Design notebook: a 72-residue minibinder against a DUF1330 domain-containing protein

Target, DUF1330 domain-containing protein: MTAKIPEEGIEKFNEYESHVLPLLHEHGAKMERRLQSPDRLIEIHIIWFPSSQSFENYCTDPRRNEHIYLLVESGAEIELRVMKDLK
Starting binder, the first baseline: GLPKNRIPLMVRDKERPFGEKILDFEVDLSGLSDEQIREVYRRLSERIRENGGYISEEEAERLAEEFVEELR

Backbone model:
């Protein structure tokens, strides 16, 4: 996941993350890397999911959807990419 | 607090593998408590999950209005 966050939206984006990132653990996922640019306007997450079903269950978790309004208010742009681990 | 005039939702995007998109539509939630609004989100999320993570904005809006009427 790559997030590009407007400066004025950083607090709302952090609030959004505080609610939704803990849900990853409940779906068996791991945040392998959580990277932030020096100006805090870009975050990159490398997240492992045990299966496609686990990812889909996280995507449809109603507790995540209850907080999407914070992501919208932050103005952040999110991009998701599926990656293969080349070890 | 939760917005009282719109429902933004994250759903799967059929046009992008593993992609997500935001549906964001107007709905009158005035008169509902925060807990009732969370129940609207729960019902919508359940319907999205039953459809494999997909829903059209038209269907999401129709269902949201239906759930609001049921909770009032």
């Amino acid at each position: 996941m790559t997030a590009k966050i407007p400066e004025e939206g950083i607090e709302k984006f952090n609030e959004y993350e505080s609610h939704v990132l803990p849900l990853l653990h409940e779906h068996g996922a791991k945040m392998e890397r959580r990277l932030q640019s020096p100006d805090r306007l870009i975050e990159i997450h490398i997240i492992w999911f045990p299966s496609s079903q686990s990812f889909e269950n996280y995507c449809t978790d109603p507790r995540r959807n209850e907080h999407i309004y914070l992501l919208v208010e932050s103005g952040a742009e999110i991009e998701l990419r599926v990656m293969k681990d080349l070890k | 607090g939760l917005p009282k005039n719109r429902i933004p939702l994250m759903v799967r995007d059929k046009e992008r593998p593993f992609g997500e998109k935001i549906l964001d539509f107007e709905v009158d939630l005035s008169g509902l408590s925060d807990e009732q609004i969370r129940e609207v989100y729960r019902r919508l999320s359940e319907r999205i999950r039953e459809n494999g993570g997909y829903i059209s904005e038209e269907e999401a809006e129709r269902l949201a209005e239906e759930f609001v009427e049921e909770l009032r």

All structures and outcomes below were computed by a model that scores predicted interfaces; none was measured.

Round 1. Three swaps were made in the starting binder: P to F at position 3, M to I at position 10 and Y to L at position 41. The modelled interaction got weaker, so the baseline stayed as it was. In the N-terminal loop, F3 still touched the target's Y69, as P3 had. On the first strand, I10 kept its backbone hydrogen bond to N65 and its contact with I68, and added R64. On the first helix, Y41 had covered N65 and E66, but L41 reached only N65. Binder residues R38 and R49 also lost contacts. The smaller side chain at 41 may have contributed, though the three swaps were not separated.

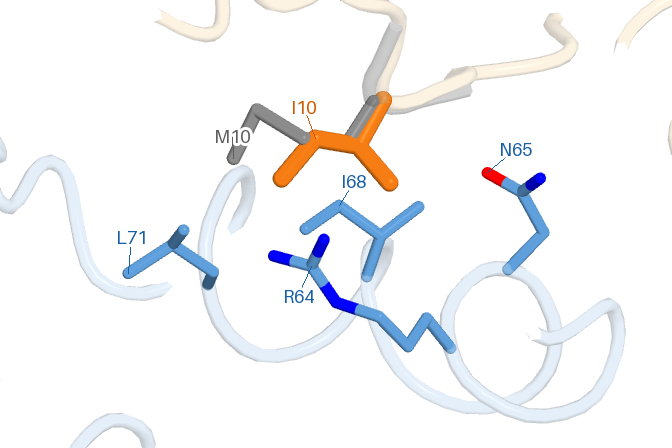
Close-up of M10I, with the old side chain in gray, the new one in orange and target residues, including R64, N65 and I68, in blue. These views use one predicted model apiece and draw its polar contacts as dashes; the discussion ignores those that don't recur across predictions.

Round 2. The baseline took G to V at position 1 and D to V at position 24. The modelled interaction got much weaker, and neither swap was kept. G1, at the start of the chain, had made only marginal contact with the target's Y69, and D24, on the second strand, was similarly marginal to V72. The model could not place the variant reliably, so there were no new contacts to read. Such a large drop from two peripheral positions is not explained by the contacts.

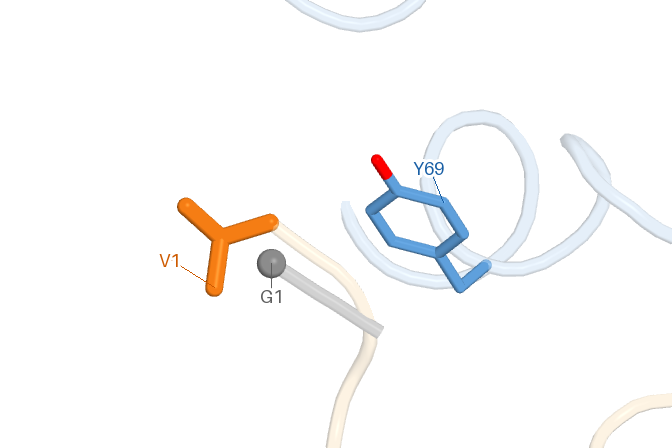
Close-up of G1V beside target residue Y69.

Round 3. I to L at position 22 and R to K at position 49 were tried together. The modelled interaction was essentially unchanged, and the baseline stood. On the second strand, L22 rested against the target's V72 just as I22 had. On the first helix, R49 had hydrogen-bonded to T60 and to the backbone of N57; K49 kept only its packing against T60. Those lost bonds may count for little, or the swap at 22 may have offset them; the pair cannot say which.

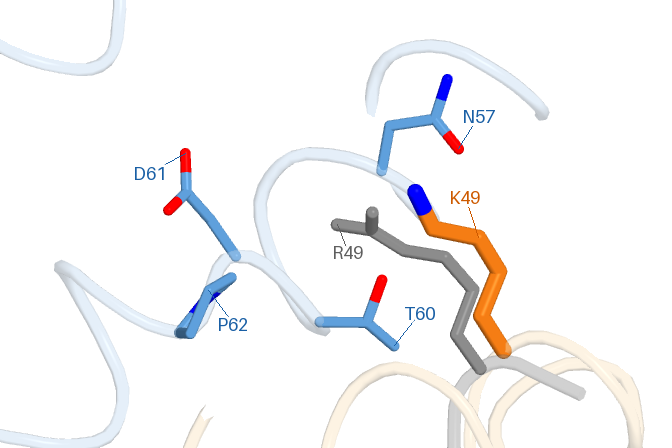
Close-up of R49K near target residues N57, T60, D61 and P62.

Round 4. The swaps were L to F at position 2, I to L at position 22 and I to Y at position 48. The modelled interaction got stronger, and all three were carried into a new baseline. In the N-terminal loop, L2 had touched the target's Y69, while F2 packed against E66. L22 kept the contact with V72. On the first helix, I48 had hardly met T60; Y48 packed against it and hydrogen-bonded to N65. A likely contribution came from the tyrosine's hydroxyl, which gave a polar patch a polar partner, but the gain belongs to the set.

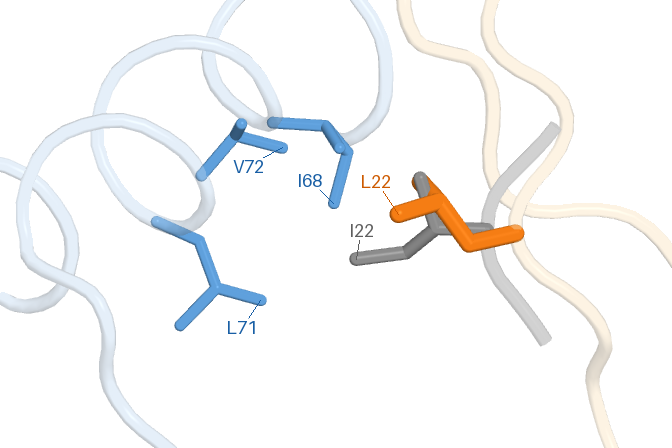
Close-up of I22L near target residues I68, L71 and V72.

Round 5. Two W residues went into the new baseline: P to W at position 8 and F to W at position 18. The modelled interaction got weaker, and both were dropped. On the first strand, P8 had touched the target's I68, Y69 and V72; W8 lost I68. In the loop between the strands, F18 had packed against F55 and V82, and W18 kept only V82. The bulkier rings probably fitted less well, since each covered fewer target residues than the side chain it replaced.

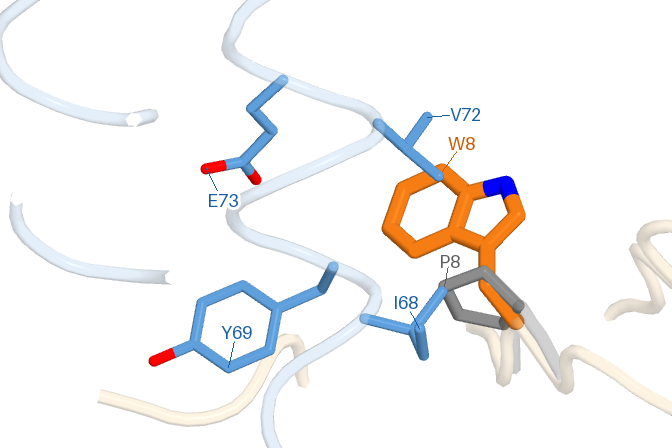
Close-up of P8W near target residues I68, Y69, V72 and E73.

Round 6. This round combined L to N at position 9, R to N at position 12 and R to F at position 49. The modelled interaction got much weaker, and the baseline was left alone. L9 had packed against the target's N65, R12 had formed a salt bridge with E56, and R49 had held T60 and the backbone of N57 through hydrogen bonds. No dependable pose came back for the variant. Removing two positive charges, one of them paired with E56, is a plausible part of the loss.

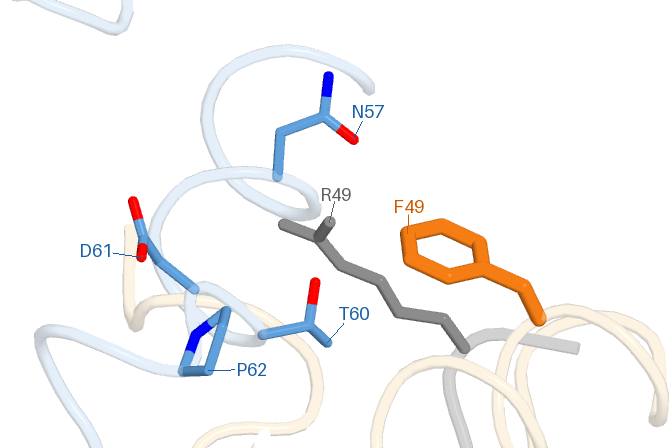
Close-up of R49F, laid onto the earlier design's pose, near target residues N57, T60, D61 and P62.

Round 7. F to M at position 2, F to H at position 18 and S to V at position 45 were tested. The modelled interaction got much weaker, and nothing carried forward. F2 had packed against the target's E66 and F18 against F55 and V82. On the first helix, S45 had touched P62 and hydrogen-bonded to the backbone of T60. The variant's placement was too uncertain to give contacts. One inference is that the more polar H18 suited the greasy pair F55 and V82 poorly.

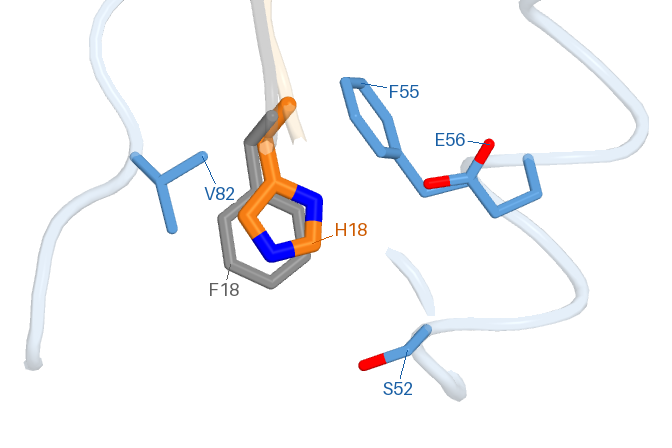
Close-up of F18H near target residues S52, F55, E56 and V82.

Round 8. Three charged residues were introduced: M to D at position 10, E to R at position 20 and S to D at position 45. The modelled interaction got much weaker, and the baseline held. D10 formed a salt bridge with the target's R64, yet E20 had already been paired with R64. Its replacement, R20, bridged to E56 but sat close to R64. D45 exchanged a bond to the backbone of T60 for one to N65. Contacts from F18, L22 and R49 were lost as well. Repulsion between R20 and R64 probably hurt.

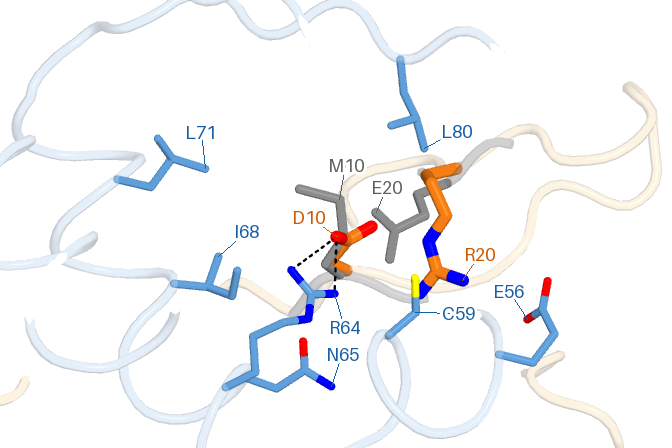
Close-up of M10D and E20R near target residues including E56, C59, R64, N65 and I68.

Round 9. The swaps were D to E at position 34, on the first helix, and Y to T at position 54, in the loop after it. The modelled interaction got stronger, and both joined the baseline. Neither position had a lasting contact with the target before or after. The one recorded gain was elsewhere, where Y48 added a hydrogen bond to the backbone of T60. How the swaps led to that is not shown by the contacts.

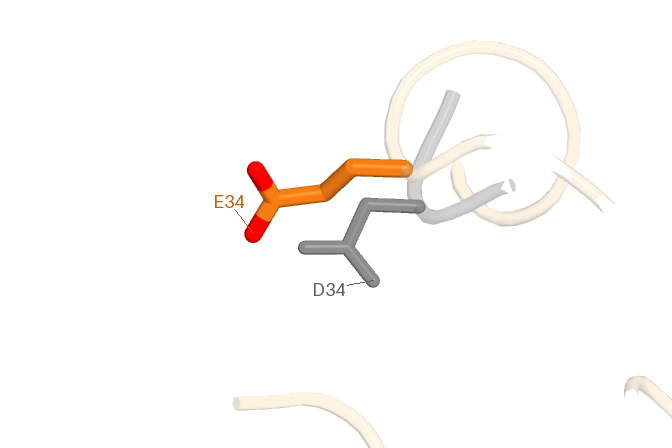
Close-up of D34E, where no target residue is close enough to be drawn.

Round 10. R to N at position 16, L to I at position 22 and Y to V at position 48 were tried. The modelled interaction got weaker, so the baseline did not move. Position 16, in the loop between the strands, had no steady contact either way. I22 kept the target's V72 and added I68. V48, however, hardly met T60, and Y48's hydrogen bonds to N65 and the backbone of T60 were gone. The loss of that polar group is the likeliest cause, though F18 also let go of F55.

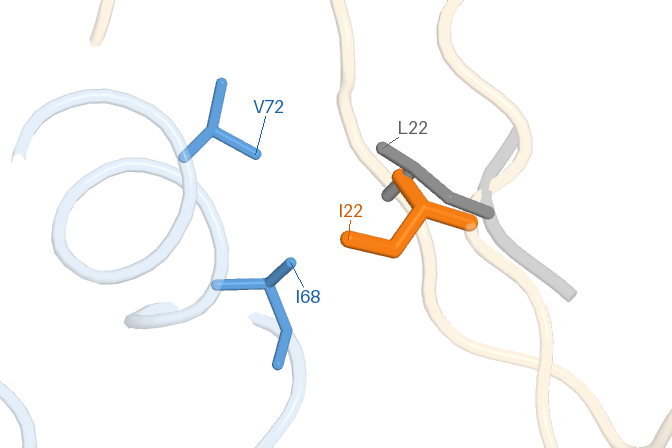
Close-up of L22I near target residues I68 and V72.

Round 11. The baseline received R to H at position 12, E to D at position 20 and L to M at position 22. The modelled interaction got much weaker, and all three were discarded. R12 had formed a salt bridge with the target's E56 and packed against C59; E20 had bridged to R64; L22 had covered V72. The model gave no trustworthy pose for the variant. D20 kept the negative charge on a shorter side chain, so reach may have mattered there, but this remains a guess.

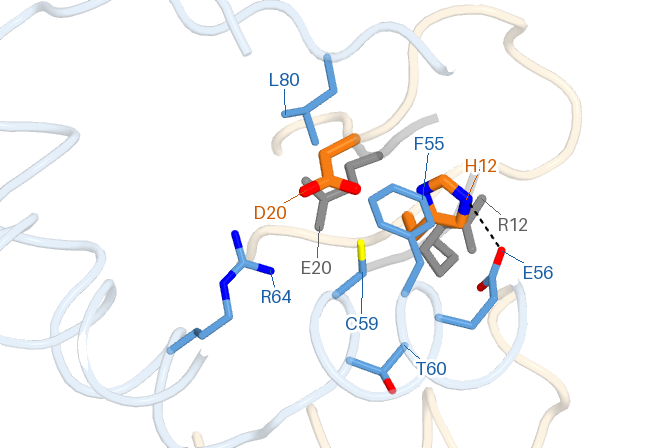
Close-up of R12H and E20D near target residues including E56, C59 and R64.

Round 12. Three swaps came together: I to V at position 37, G to N at position 53 and E to K at position 61. The modelled interaction got stronger, and all three entered the baseline. Positions 37 and 61, on the first and second helices, made no steady contact with the target. In the loop between those helices, G53 had only grazed T60, whereas N53 packed against it and hydrogen-bonded to T60 and N57. A polar side chain where there had been none probably helped, although R49 lost its packing on T60.

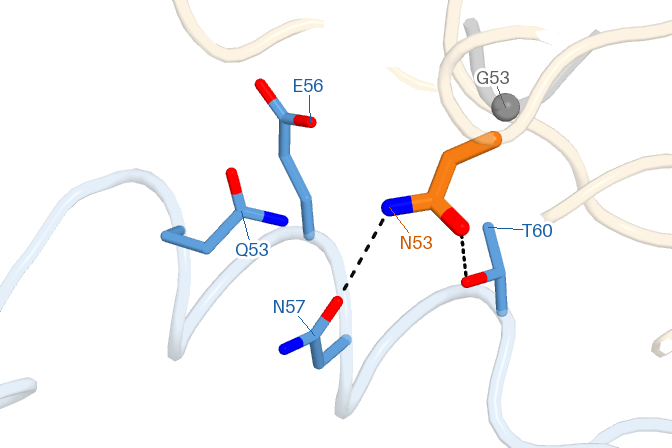
Close-up of G53N near target residues Q53, E56, N57 and T60.

Round 13. F to H at position 2 and Y to R at position 41 were paired. The modelled interaction got much weaker, and the baseline remained. F2 had packed against the target's E66, and Y41 against N65 and E66. R41 might have been expected to suit the acidic E66, but the model did not settle on a reliable pose. Losing two aromatic side chains from the area around E66 may be the common thread.

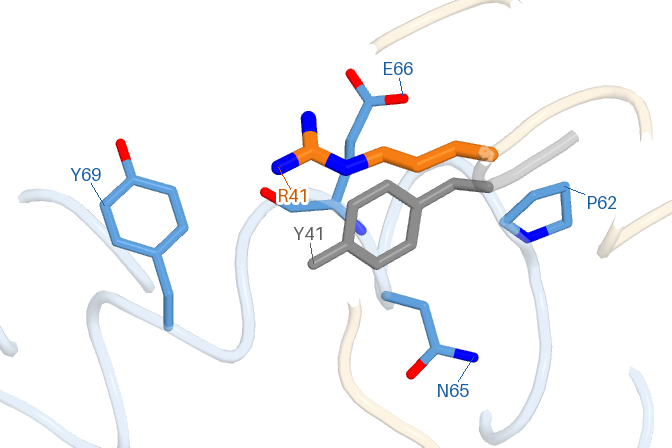
Close-up of Y41R, laid onto the earlier design's pose, near target residues P62, N65, E66 and Y69.

Round 14. The set was L to I at position 9, E to Q at position 20 and N to H at position 53. The modelled interaction got much weaker, and none was kept. I9 still packed against the target's N65. Q20 lost the salt bridge with R64 and hydrogen-bonded to the backbone of C59 instead. H53 touched T60 without N53's hydrogen bonds, and Y48 lost its hold on T60. Removing the charge opposite R64 probably cost something, but it was not tested alone.

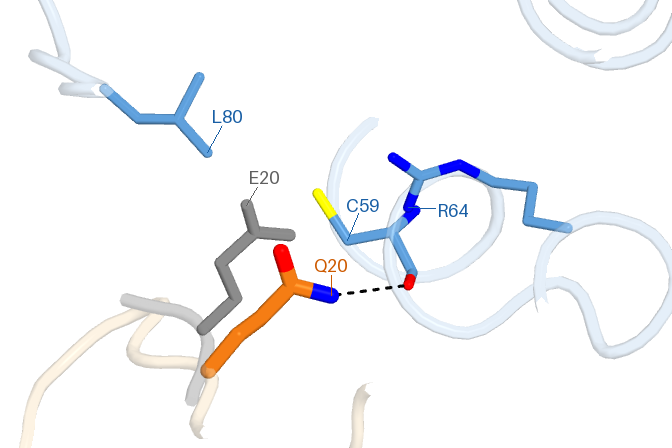
Close-up of E20Q near target residues C59, R64 and L80.

Round 15. P to T at position 17, R to H at position 38 and R to H at position 49 were tried. The modelled interaction got weaker, and the baseline was retained. T17, in the loop between the strands, came only marginally near the target's V82. On the first helix, R38 had formed a salt bridge with E66, which H38 replaced with a hydrogen bond. H49 kept the bond to T60 but lost the one to the backbone of N57. The weaker pairing with E66 may explain part of the result.

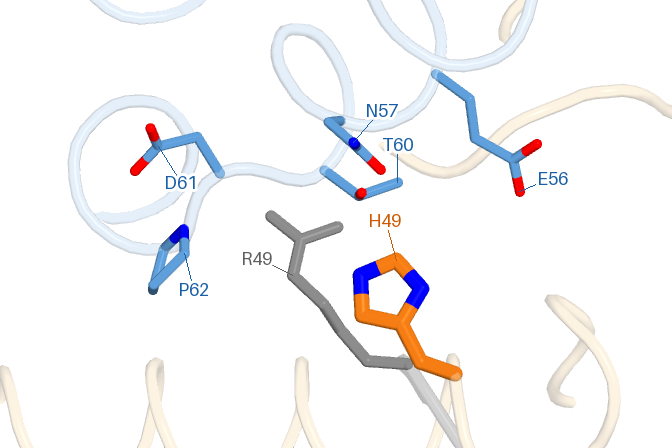
Close-up of R49H near target residues E56, N57, T60, D61 and P62.

Round 16. F to E at position 2 came with Y to V at position 48. The modelled interaction got much weaker, and neither was adopted. F2 had packed against the target's E66, while E2 had no steady contact, as might be expected of two negative charges. V48 still packed against T60 but made none of Y48's hydrogen bonds. New contacts from R12 and a salt bridge between K14 and E56 did not make up the difference.

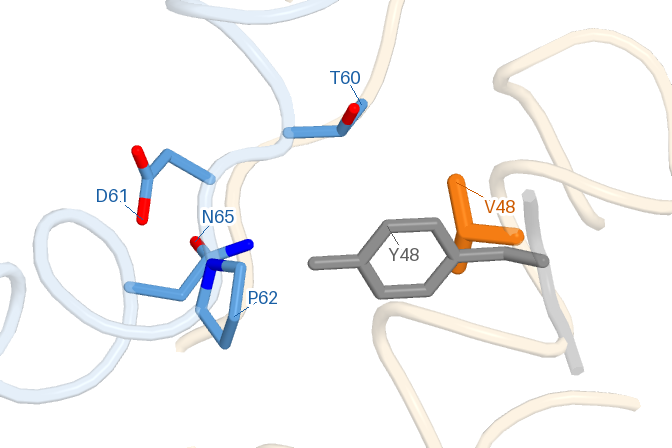
Close-up of Y48V near target residues T60, D61, P62 and N65.

Round 17. F to L at position 2 and Y to I at position 48 put back two residues of the starting binder. The modelled interaction got weaker, and the baseline kept its aromatics. L2 packed against the target's E66 and Y69, so contact there was not lost. I48 hardly met T60 and had no hydrogen bond to it or to N65, and N53 lost its bonds to N57 and T60. The missing polar contacts are the more likely reason.

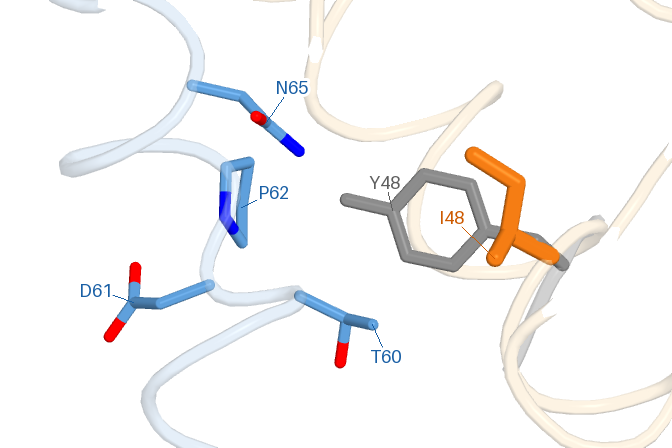
Close-up of Y48I near target residues T60, D61, P62 and N65.

Round 18. The swaps were F to Y at position 2, V to L at position 11 and Y to V at position 41. The modelled interaction got much weaker, and the baseline was unchanged. Y2 moved from the target's E66 to Y69. On the first strand, position 11 stayed marginal. V41 still packed against N65 and E66, so the listed contacts at 41 do not explain the drop. Elsewhere, R38 lost its salt bridge with E66, and Y48 its bond to the backbone of T60; those losses may have contributed.

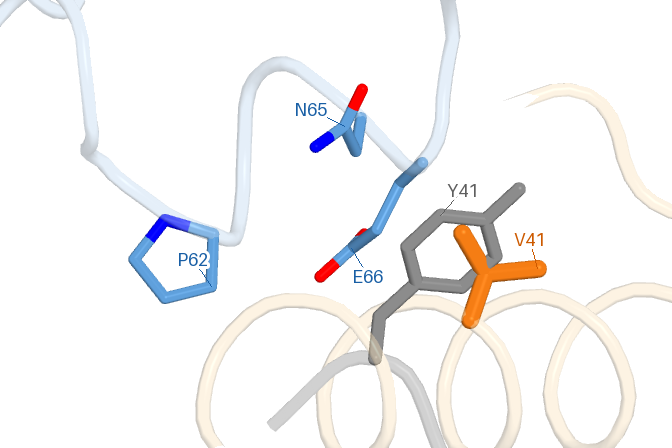
Close-up of Y41V near target residues P62, N65 and E66.

Round 19. P to L at position 3, L to T at position 9 and Y to E at position 41 were made together. The modelled interaction got much weaker, and the baseline stood. P3 had packed against the target's Y69, L9 against N65, and Y41 against N65 and E66. The variant had no dependable pose. E41 would have put a negative charge near the acidic E66, a plausible source of trouble.

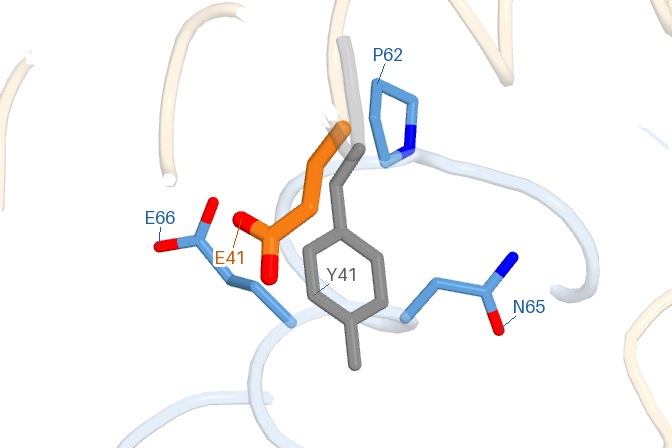
Close-up of Y41E, laid onto the earlier design's pose, near target residues P62, N65 and E66.

The overall best was the baseline set in round 12. It carried the swaps from rounds 4, 9 and 12, and its modelled interaction was far stronger than the starting binder's.

Final binder: GFPKNRIPLMVRDKERPFGEKLLDFEVDLSGLSEEQVREVYRRLSERYRENGNTISEEEAKRLAEEFVEELR

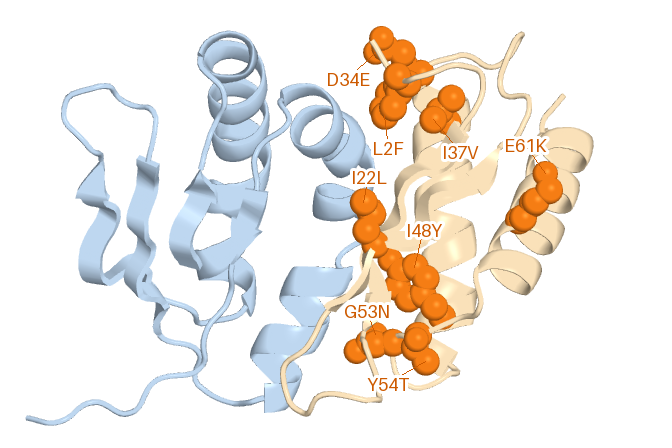
The whole final complex, with the target in pale blue, the binder in pale orange and the side chains that differ from the start as orange spheres.

What this target wants from a binder, as far as the predictions go, is a mix of greasy contact and well-placed polar and charged groups. They favor E20 facing the target's R64; R, D and Q there all appeared in much weaker variants. They favor R12 facing E56, and R38 facing E66. At position 48 they favor Y, which can pack against T60 and hydrogen-bond around it; V and I lost those bonds each time. N53 adds polar contacts to N57 and T60. At 49, R makes more hydrogen bonds than K or H, but K, tried with I22L, cost nothing overall, so that preference is soft.

Greasy or aromatic side chains are favored at F18, against F55 and V82, and at L22, against V72, where I and L looked much alike. F2 and Y41, near E66, were never bettered, though L2 and V41 kept contact there, so their exact roles remain open. The predictions advise against putting a positive charge at position 20, negative charges near E66, or W in place of P8 or F18. Most swaps were tested in groups, so these are leanings to check one at a time, not settled rules.